Scientist: The target is a STAS domain-containing protein from Pseudomonadota, possibly just one domain of it. Our binder is an antibody Fv, with its heavy chain (HC) and light chain (LC) each numbered sequentially.

Target: MSQDAPRSWRPTTQLTFETAGEMRDAARRAVAEGARRIDLSEVPQADSAGLALLLDVCREAKRQKQSIDIVGLPDGLTSLADLYGVSDLLPLADSASA

Starting design: VH: QVQLQESGAEVMKPGASVKISCKATGYNFIRSYLEWVKQRPGHGLEWIGEISTRYGVAYYNEKFKGKATFTADTSSNTAYMQLSSLTSEDSAVYYCARSAADVFYWGQGTTLTVSS VL: DIELTQSPATLSVTPGDSVSLSCRASQSVVGDLHWYQQKSHESPRLLIKYASQSLSGIPSRFSGSGSGTDFTLSINSVETEDFGMYFCQQSYRRPLTFGGGTKLEIK

This is the structural model for those sequences.
């Protein structure tokens, strides 16, 4: 495993149909390089293409037996995951609380 | 309320091994990493490593590879750190900590004394 | 490894003084820098997360600033309960590292 990669992948751009290809490639690279967390707290917009991206990245990580979690999932994606019955496929982790 | 309860203080001889436990309550055990940190008297804090409790996958600071071994038991919500081949350099307070999105919430610490 | 250098090593102050503690990283940690307080014989307590984010239950006299390599913890009007050790910690890259600490003590 790489020890030099940032510990979290923290995109700041949208996860939408328009960006999904580039964002998927970036997310997969970050996971392959040792990131252990996908932090979506600064993502301004997300749609069903963004949800598909996350499911793909998580499925590939599971296939490679790599540890990954997701924090900061936008409420819109939470609702879509519930609607599509795929919430259990997302490895959600707790956020910091005081 | 979140709590991490570590096992009690230990006095050990050089060459022995010790296993420190960290029992978690008040949160979903698999949703946070557990971290292990060493603090020697008069010294700062050293990160030993972390374990993904969801997958049982451990990551070690290079300085502690071969010294520390992490395990986690999801049936008892307890993480463990084993320290092997003890020397006086291993005398320290050892903390477990819950890592919630990069920040640590600490247990009470376990004092280990290694002496002849 | 990302080295965190805290200065000064010791601050001797009178209650009511305002102080600033410095933490400098050997390379950018972006905003992944956190501040902990540790009183004698106690576990560290989280004061400030992500450089500047406040926490419920932490007195408002504690604030943080900075990004990249230079970070500051400010304590406005120090109280007697504030004496102890203060550590910065980066979570940007493995291995996670801590600064050497600043001791805040009564003058």
């Amino acid at each position: 495993m790489s020890q030099d990669a940032p510990r979290s992948w923290r995109p700041t751009t949208q996860l939408t149909f328009e960006t999904a290809g580039e964002m998927r490639d970036a997310a997969r690279r970050a996971v392959a390089e040792g990131a252990r967390r996908i932090d979506l707290s600064e993502v301004p917009q997300a749609d069903s293409a963004g949800l598909a991206l996350l499911l793909d990245v998580c499925r590939e990580a599971k296939r490679q037996k790599q540890s990954i979690d997701i924090v900061g999932l936008p409420d819109g994606l939470t609702s879509l995951a519930d609607l599509y019955g795929v919430s259990d496929l997302l490895p959600l982790a707790d956020s910091a609380s005081a | 309320q979140v709590q991490l309860q570590e096992s009690g203080a230990e006095v050990m001889k050089p060459g022995a091994s010790v296993k420190i436990s960290c029992k978690a309550t008040g949160y979903n055990f698999i949703r946070s990493y557990l971290e292990w940190v060493k603090q020697r008297p008069g010294h700062g804090l050293e990160w030993i490593g972390e374990i993904s409790t969801r997958y049982g996958v451990a990551y070690y600071n290079e300085k502690f590879k071969g010294k520390a071994t992490f395990t986690a038991d999801t049936s008892s919500n307890t993480a463990y750190m084993q320290l092997s081949s003890l020397t006086s350099e291993d005398s320290a307070v050892y903390y477990c900590a819950r890592s919630a999105a990069d920040v640590f919430y600490w247990g009470q610490g376990t004092t280990l004394t290694v002496s002849s | 490894d990302i080295e965190l250098t805290q200065s000064p090593a010791t601050l001797s102050v009178t209650p009511g003084d305002s102080v600033s503690l410095s933490c400098r990283a050997s390379q950018s940690v972006v905003g992944d820098l956190h501040w902990y307080q540790q009183k004698s014989h106690e576990s560290p307590r989280l004061l400030i997360k992500y450089a500047s984010q406040s926490l419920s239950g932490i007195p408002s006299r504690f604030s943080g600033s900075g990004s990249g390599t230079d970070f500051t913890l400010s304590i406005n009007s120090v109280e007697t309960e504030d004496f102890g050790m203060y550590f910065c910690q980066q979570s940007y890259r493995r291995p996670l590292t801590f600064g050497g600490g600043t001791k805040l003590e009564i003058k």

Where does it sit?

Colleague: On loops and strands that include both ends of the target chain. All structures and binding effects here are computed, not measured. Residues without HC or LC are the target's.

Scientist: What does HC Tyr33→Leu do? This CDR-H1 tyrosine lies against Arg36 and hydrogen-bonds to Ser67.

Colleague: It is expected to hurt. Leucine only grazes Arg7, Arg36 and Ser67, probably because it lacks tyrosine's reach and hydroxyl.

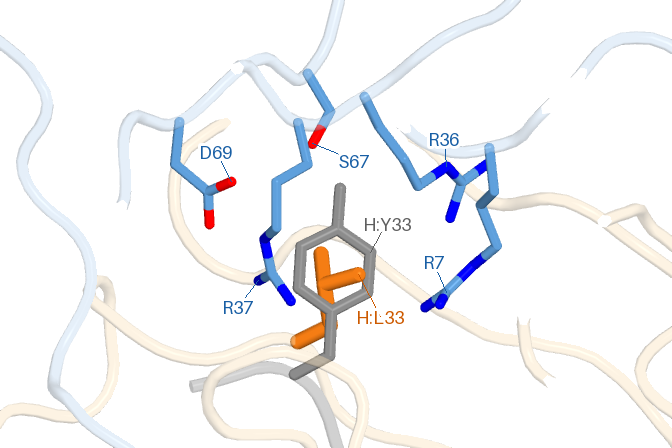
HC Tyr33→Leu near target Arg36 and Ser67, with the old side chain gray, the new one orange and target residues blue. Each close-up shows one of several predicted models, with close polar atoms joined by dashes; the discussion ignores those that don't recur across predictions.

Scientist: And LC Arg94→Lys/Leu96→Phe, in CDR-L3? Both original residues rest on Arg7, and the arginine also hydrogen-bonds to the Gly34 backbone, close to Arg36.

Colleague: That pair is expected to hurt binding. The phenylalanine still meets Arg7, while the lysine loses the Gly34 bond and puts positive charge near Arg7 and Arg36. Repulsion may contribute, but the substitutions' effects can't be separated.

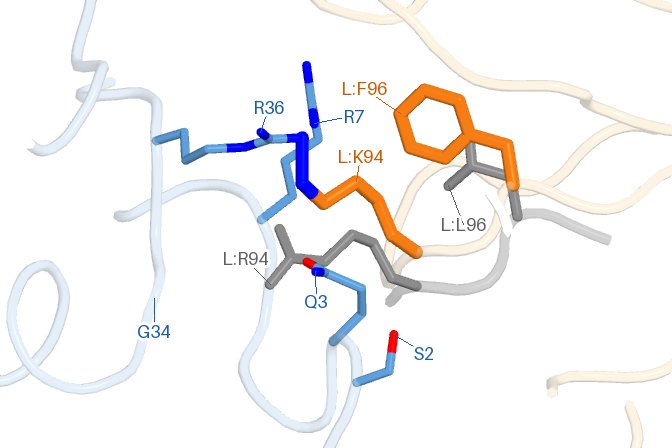
LC Arg94→Lys/Leu96→Phe beside target Arg7, Gly34 and Arg36.

Scientist: What about HC Tyr33→Phe/Tyr105→Arg? The first tyrosine contacts Arg36 and Ser67; the second, in CDR-H3, hydrogen-bonds to the Ser97 backbone.

Colleague: Little change is expected, so the start remains the running best. Phenylalanine lies against Arg36 and Ser67, while arginine hardly reaches the target's tail. The binder shifts, and new contacts with Lys65, Gln66 and Asp69 may offset bonds lost at Leu92 and Asp94.

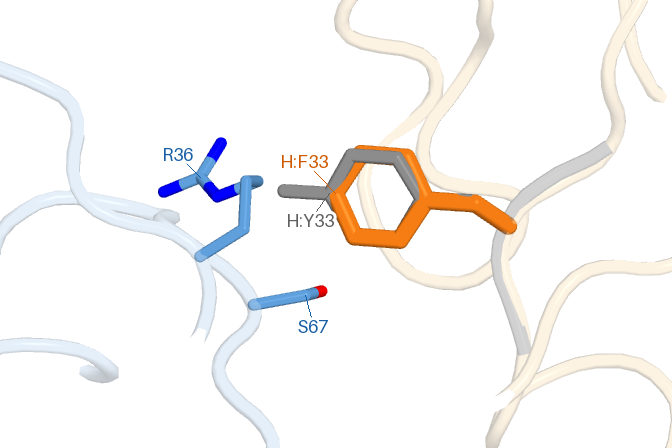
HC Tyr33→Phe near target Arg36 and Ser67, with the old binder overlaid on the new pose.

Scientist: How does HC Ser32→Asn/Phe104→Tyr fare? The CDR-H1 serine just brushes Asp94, and the CDR-H3 phenylalanine has no consistent target contact.

Colleague: This design is expected to help, and becomes the running best. Asparagine only grazes Asp69, and tyrosine has no lasting contact, so direct interactions don't explain the gain. The pose moves, with HC Arg31 trading its backbone bond to Asp94 for one to Pro91. Neither substitution can be credited alone.

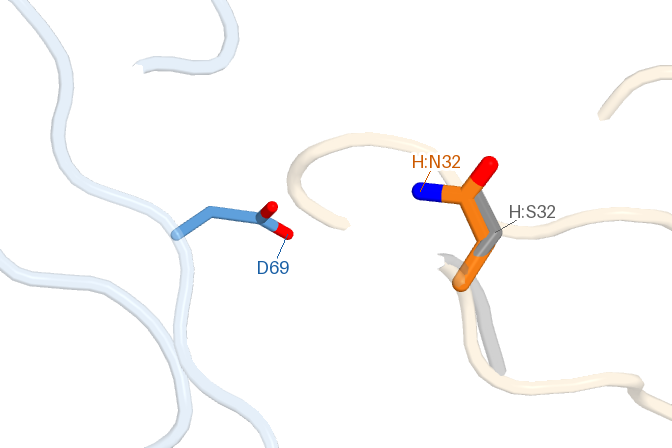
HC Ser32→Asn near target Asp69, with the old binder overlaid on the new pose.

Scientist: From there, what about HC Asp102→Glu in CDR-H3? The aspartate now forms salt bridges with Arg7 and Arg36.

Colleague: The longer acid is expected to hurt. It keeps Arg7 but pairs with Arg37 instead of Arg36, and HC Arg31 loses its Pro91 bond. With charge unchanged, the extra methylene may be a poorer fit.

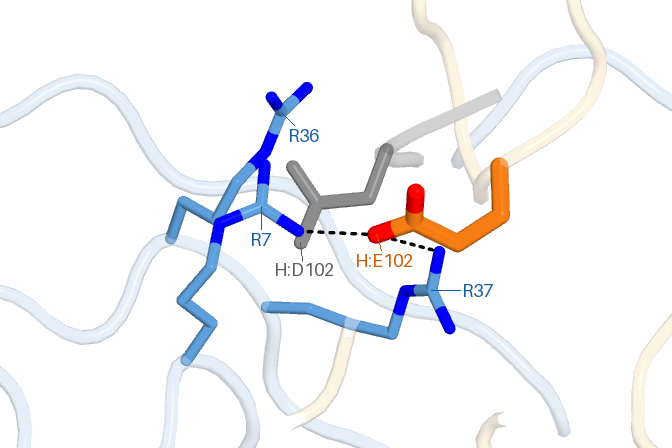
HC Asp102→Glu with target Arg7, Arg36 and Arg37.

Scientist: Then LC Ser91→Tyr? This CDR-L3 serine hydrogen-bonds to Arg7 through its backbone.

Colleague: Expect it to hurt. Tyrosine both hydrogen-bonds to Arg7 and lies against it, so the contacts give no clear explanation. The bulky ring may crowd this spot.

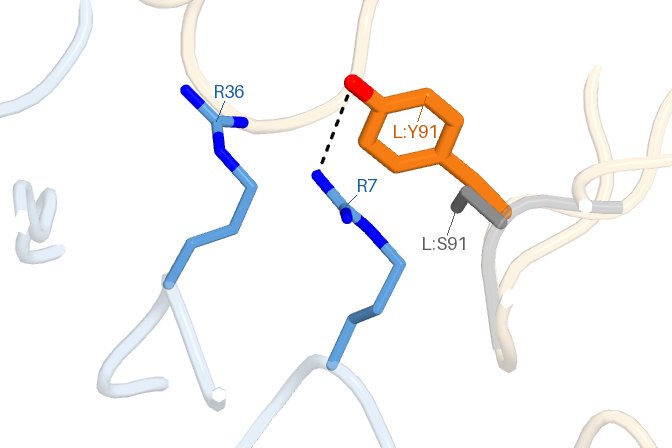
LC Ser91→Tyr near target Arg7 and Arg36.

Scientist: What happens with HC Ala101→Leu/LC Arg94→Asp? The CDR-H3 alanine's backbone bonds to Asp69. The arginine touches Gln3 and bonds to Gly34, near the like charges of Arg7 and Arg36.

Colleague: Binding is expected to stay about level, so neither is kept. In a shifted pose, leucine meets Val71 and Ser95 without the Asp69 bond, and aspartate forms salt bridges with Arg7 and Arg36. Gains and losses may cancel.

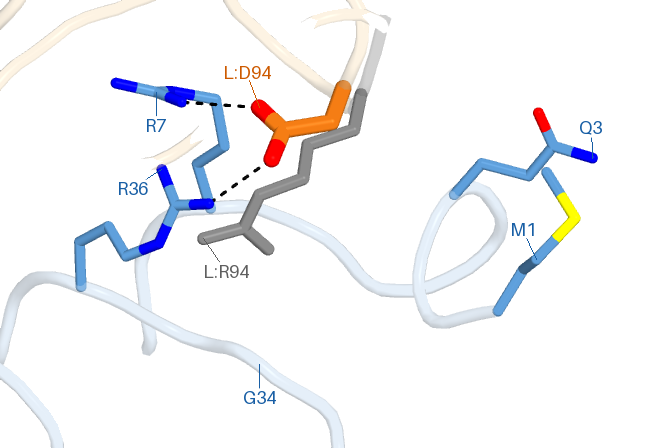
LC Arg94→Asp near target Arg7, Gly34 and Arg36.

Scientist: And HC Ala101→Leu/LC Asp32→Ala? Besides the alanine's bond to Asp69, this involves a CDR-L1 salt bridge to Arg10.

Colleague: It is expected to hurt badly, and the binder can't be placed reliably. There are no new contacts to interpret. Removing Arg10's acidic partner while adding bulk to CDR-H3 could be too much together.

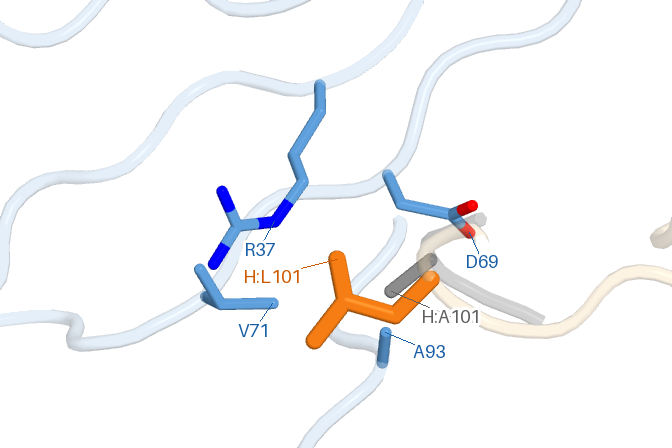
HC Ala101→Leu near target Arg37, Asp69 and Val71, with the variant overlaid on the earlier design's pose.

Scientist: What of LC Tyr92→Thr/Arg94→Lys? The CDR-L3 tyrosine rests on Pro6 and makes a backbone bond with Arg7; the arginine contacts Gln3, Arg7 and Gly34.

Colleague: Together they are expected to hurt a great deal. Threonine keeps the backbone bond but loses Pro6, lysine only skims the target, and the pose shifts. The hold on the target's N-terminal stretch probably loosens, though either substitution could be responsible.

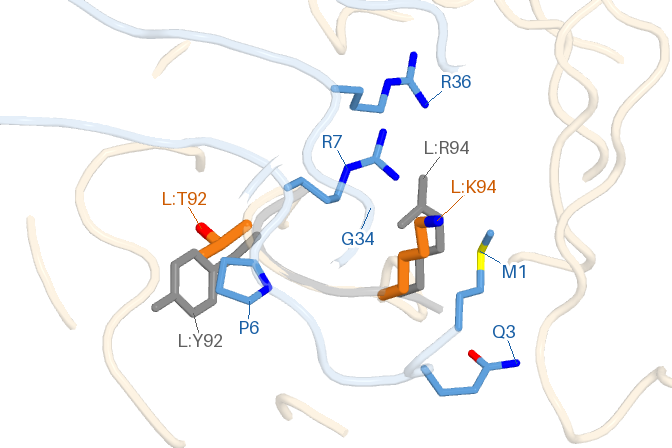
LC Tyr92→Thr/Arg94→Lys near target Pro6, Arg7 and Gly34.

Scientist: Suppose the only substitution is LC Tyr92→Asp, replacing that ring against Pro6?

Colleague: That is expected to hurt. Aspartate keeps the Arg7 backbone bond and gains a salt bridge to Arg10, but the Pro6 contact goes, along with heavy-chain bonds to Pro91 and Asp69. Aromatic rings stack well on proline, which may be worth more here than a charge pair.

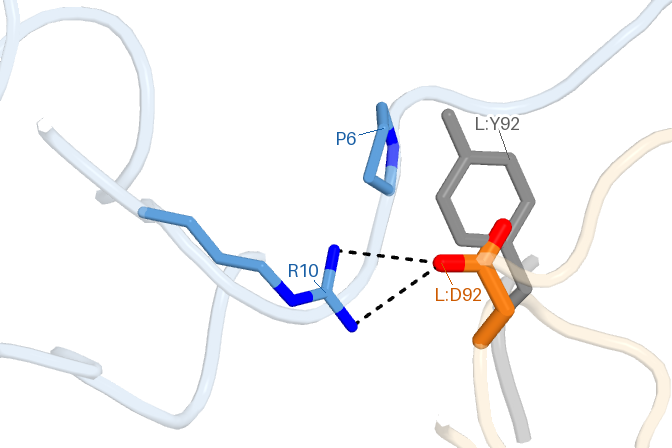
LC Tyr92→Asp near target Pro6 and Arg10.

Scientist: What about HC Tyr33→Phe by itself? In the running best, the tyrosine lies against Arg36 and Ser67.

Colleague: On this background it is expected to hurt. Phenylalanine keeps those contacts, yet bonds to Pro91 and Asp69 disappear elsewhere. The hydroxyl may help position the binder indirectly, although the earlier paired design tolerated its loss.

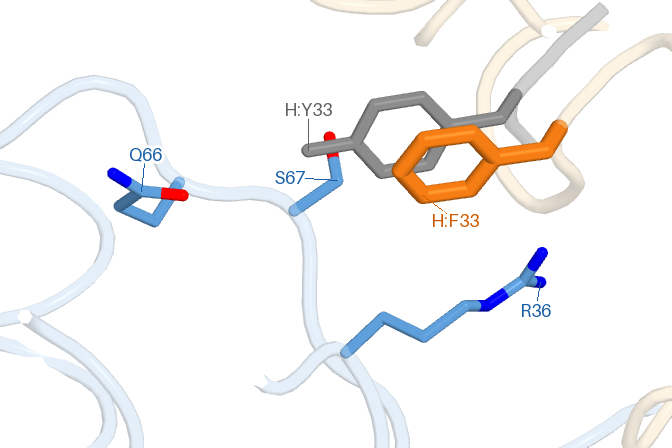
HC Tyr33→Phe with target Arg36, Gln66 and Ser67.

Scientist: And LC Arg94→Asp by itself, replacing the arginine that bonds to Gly34 beside Arg7 and Arg36?

Colleague: Reversing the charge is expected to help, and this becomes the running best. Aspartate forms salt bridges with Arg7 and Arg36, plausibly turning repulsion into attraction. The pose shifts, and HC Arg31 regains its backbone bond with target Asp94. This suggests HC Ala101→Leu cancelled the benefit earlier.

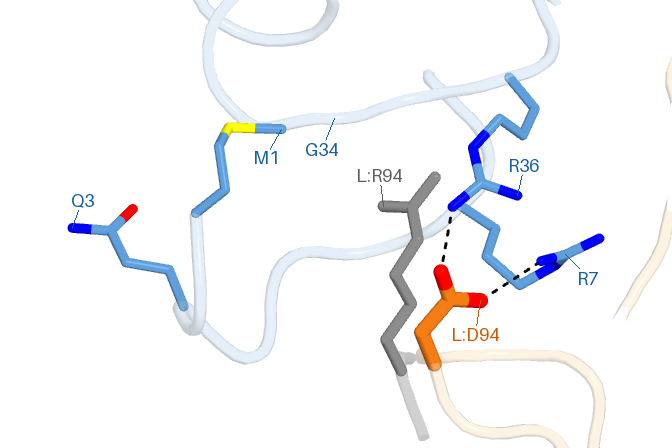
LC Arg94→Asp with target Arg7, Gly34 and Arg36.

Scientist: On that design, what does HC Glu50→Tyr/LC Tyr92→Arg do? The CDR-H2 glutamate pairs with Arg7 and Arg36, and the tyrosine rests on Pro6.

Colleague: They are expected to hurt severely. The new tyrosine touches Arg7 and hydrogen-bonds to Arg36, but has no charge to offer. The new arginine keeps the Pro6 contact while bringing positive charge near Arg10. Both changes probably suit this basic surface poorly, in unknown proportions.

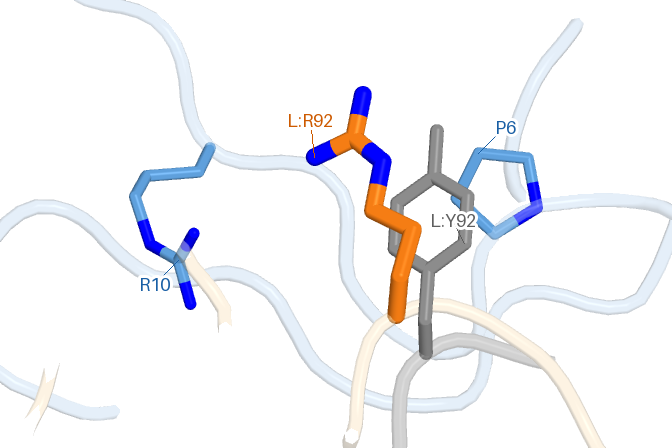
LC Tyr92→Arg near target Pro6 and Arg10.

Scientist: How about HC Arg54→His/Tyr59→Asp, in CDR-H2? The arginine pairs with Asp69, touches Pro91 and bonds to the Leu92 backbone. The tyrosine lies against Arg36 and Ser67, bonding to the serine's backbone.

Colleague: This design is expected to hurt. Histidine makes no lasting contact, aspartate gains a salt bridge to Arg36 but loses Ser67, and the binder moves. The new charge pair apparently can't repay what the original side chains supplied.

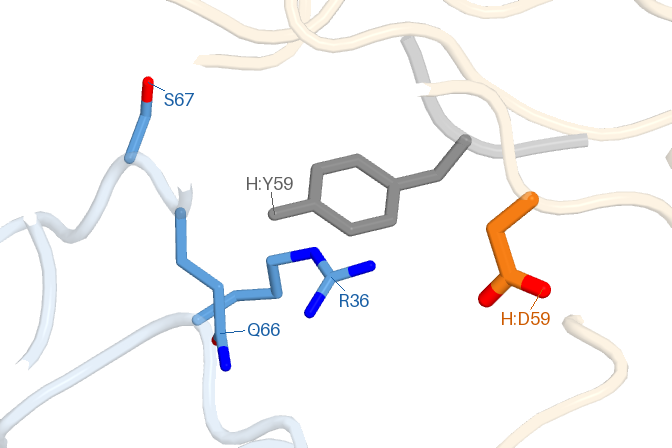
HC Tyr59→Asp near target Arg36, Gln66 and Ser67.

Scientist: And LC Leu55→Ile? This CDR-L2 leucine only brushes Ser97 and Ala98.

Colleague: No real difference is expected, and the running best stands. Isoleucine brushes the same residues, and HC Ala100 gains contact with Ala96. So similar a side chain at the interface's edge probably matters little.

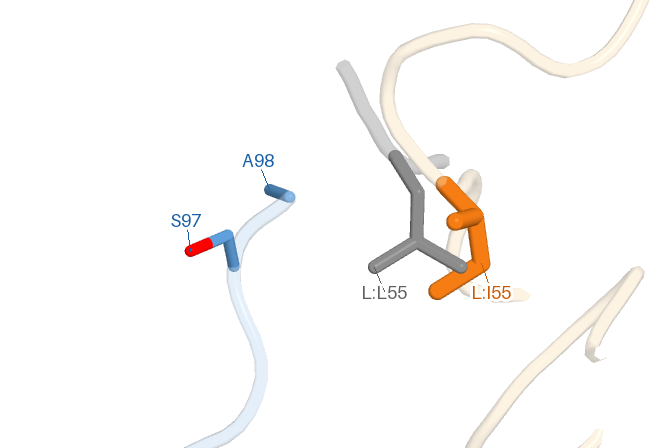
LC Leu55→Ile near target Ser97 and Ala98.

Scientist: Which design is best overall?

Colleague: The one carrying HC Ser32→Asn/Phe104→Tyr and LC Arg94→Asp. It is predicted to bind far better than the start, with a confidently modelled interface.

Final design: VH: QVQLQESGAEVMKPGASVKISCKATGYNFIRNYLEWVKQRPGHGLEWIGEISTRYGVAYYNEKFKGKATFTADTSSNTAYMQLSSLTSEDSAVYYCARSAADVYYWGQGTTLTVSS VL: DIELTQSPATLSVTPGDSVSLSCRASQSVVGDLHWYQQKSHESPRLLIKYASQSLSGIPSRFSGSGSGTDFTLSINSVETEDFGMYFCQQSYRDPLTFGGGTKLEIK

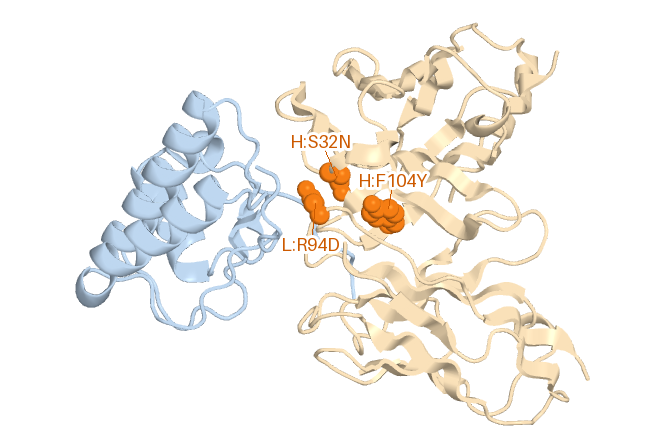
The whole final complex, with the target pale blue, the binder pale orange and side chains that differ from the start as orange spheres.

Scientist: So what does this target want from a binder?

Colleague: The predictions favor acids facing its arginines: HC Glu50 and LC Asp94 for Arg7 and Arg36, the short HC Asp102 for Arg7 and Arg37, and LC Asp32 for Arg10. They favor tyrosine at LC 92 against Pro6, and at HC 33 and HC 59 against Arg36 and Ser67.

The target's acids take the opposite charge, with HC Arg54 meeting Asp69, and HC Arg31 and HC Arg98 meeting target Asp94. HC Asn32 also hydrogen-bonds there, though it was only tested alongside HC Tyr104. Several of these preferences rest on paired substitutions or modelled contacts alone.

The predictions argue against positive charge near the target's arginines, bulk at LC 91 and probably HC 101, and giving up a well-placed aromatic ring just to gain a salt bridge.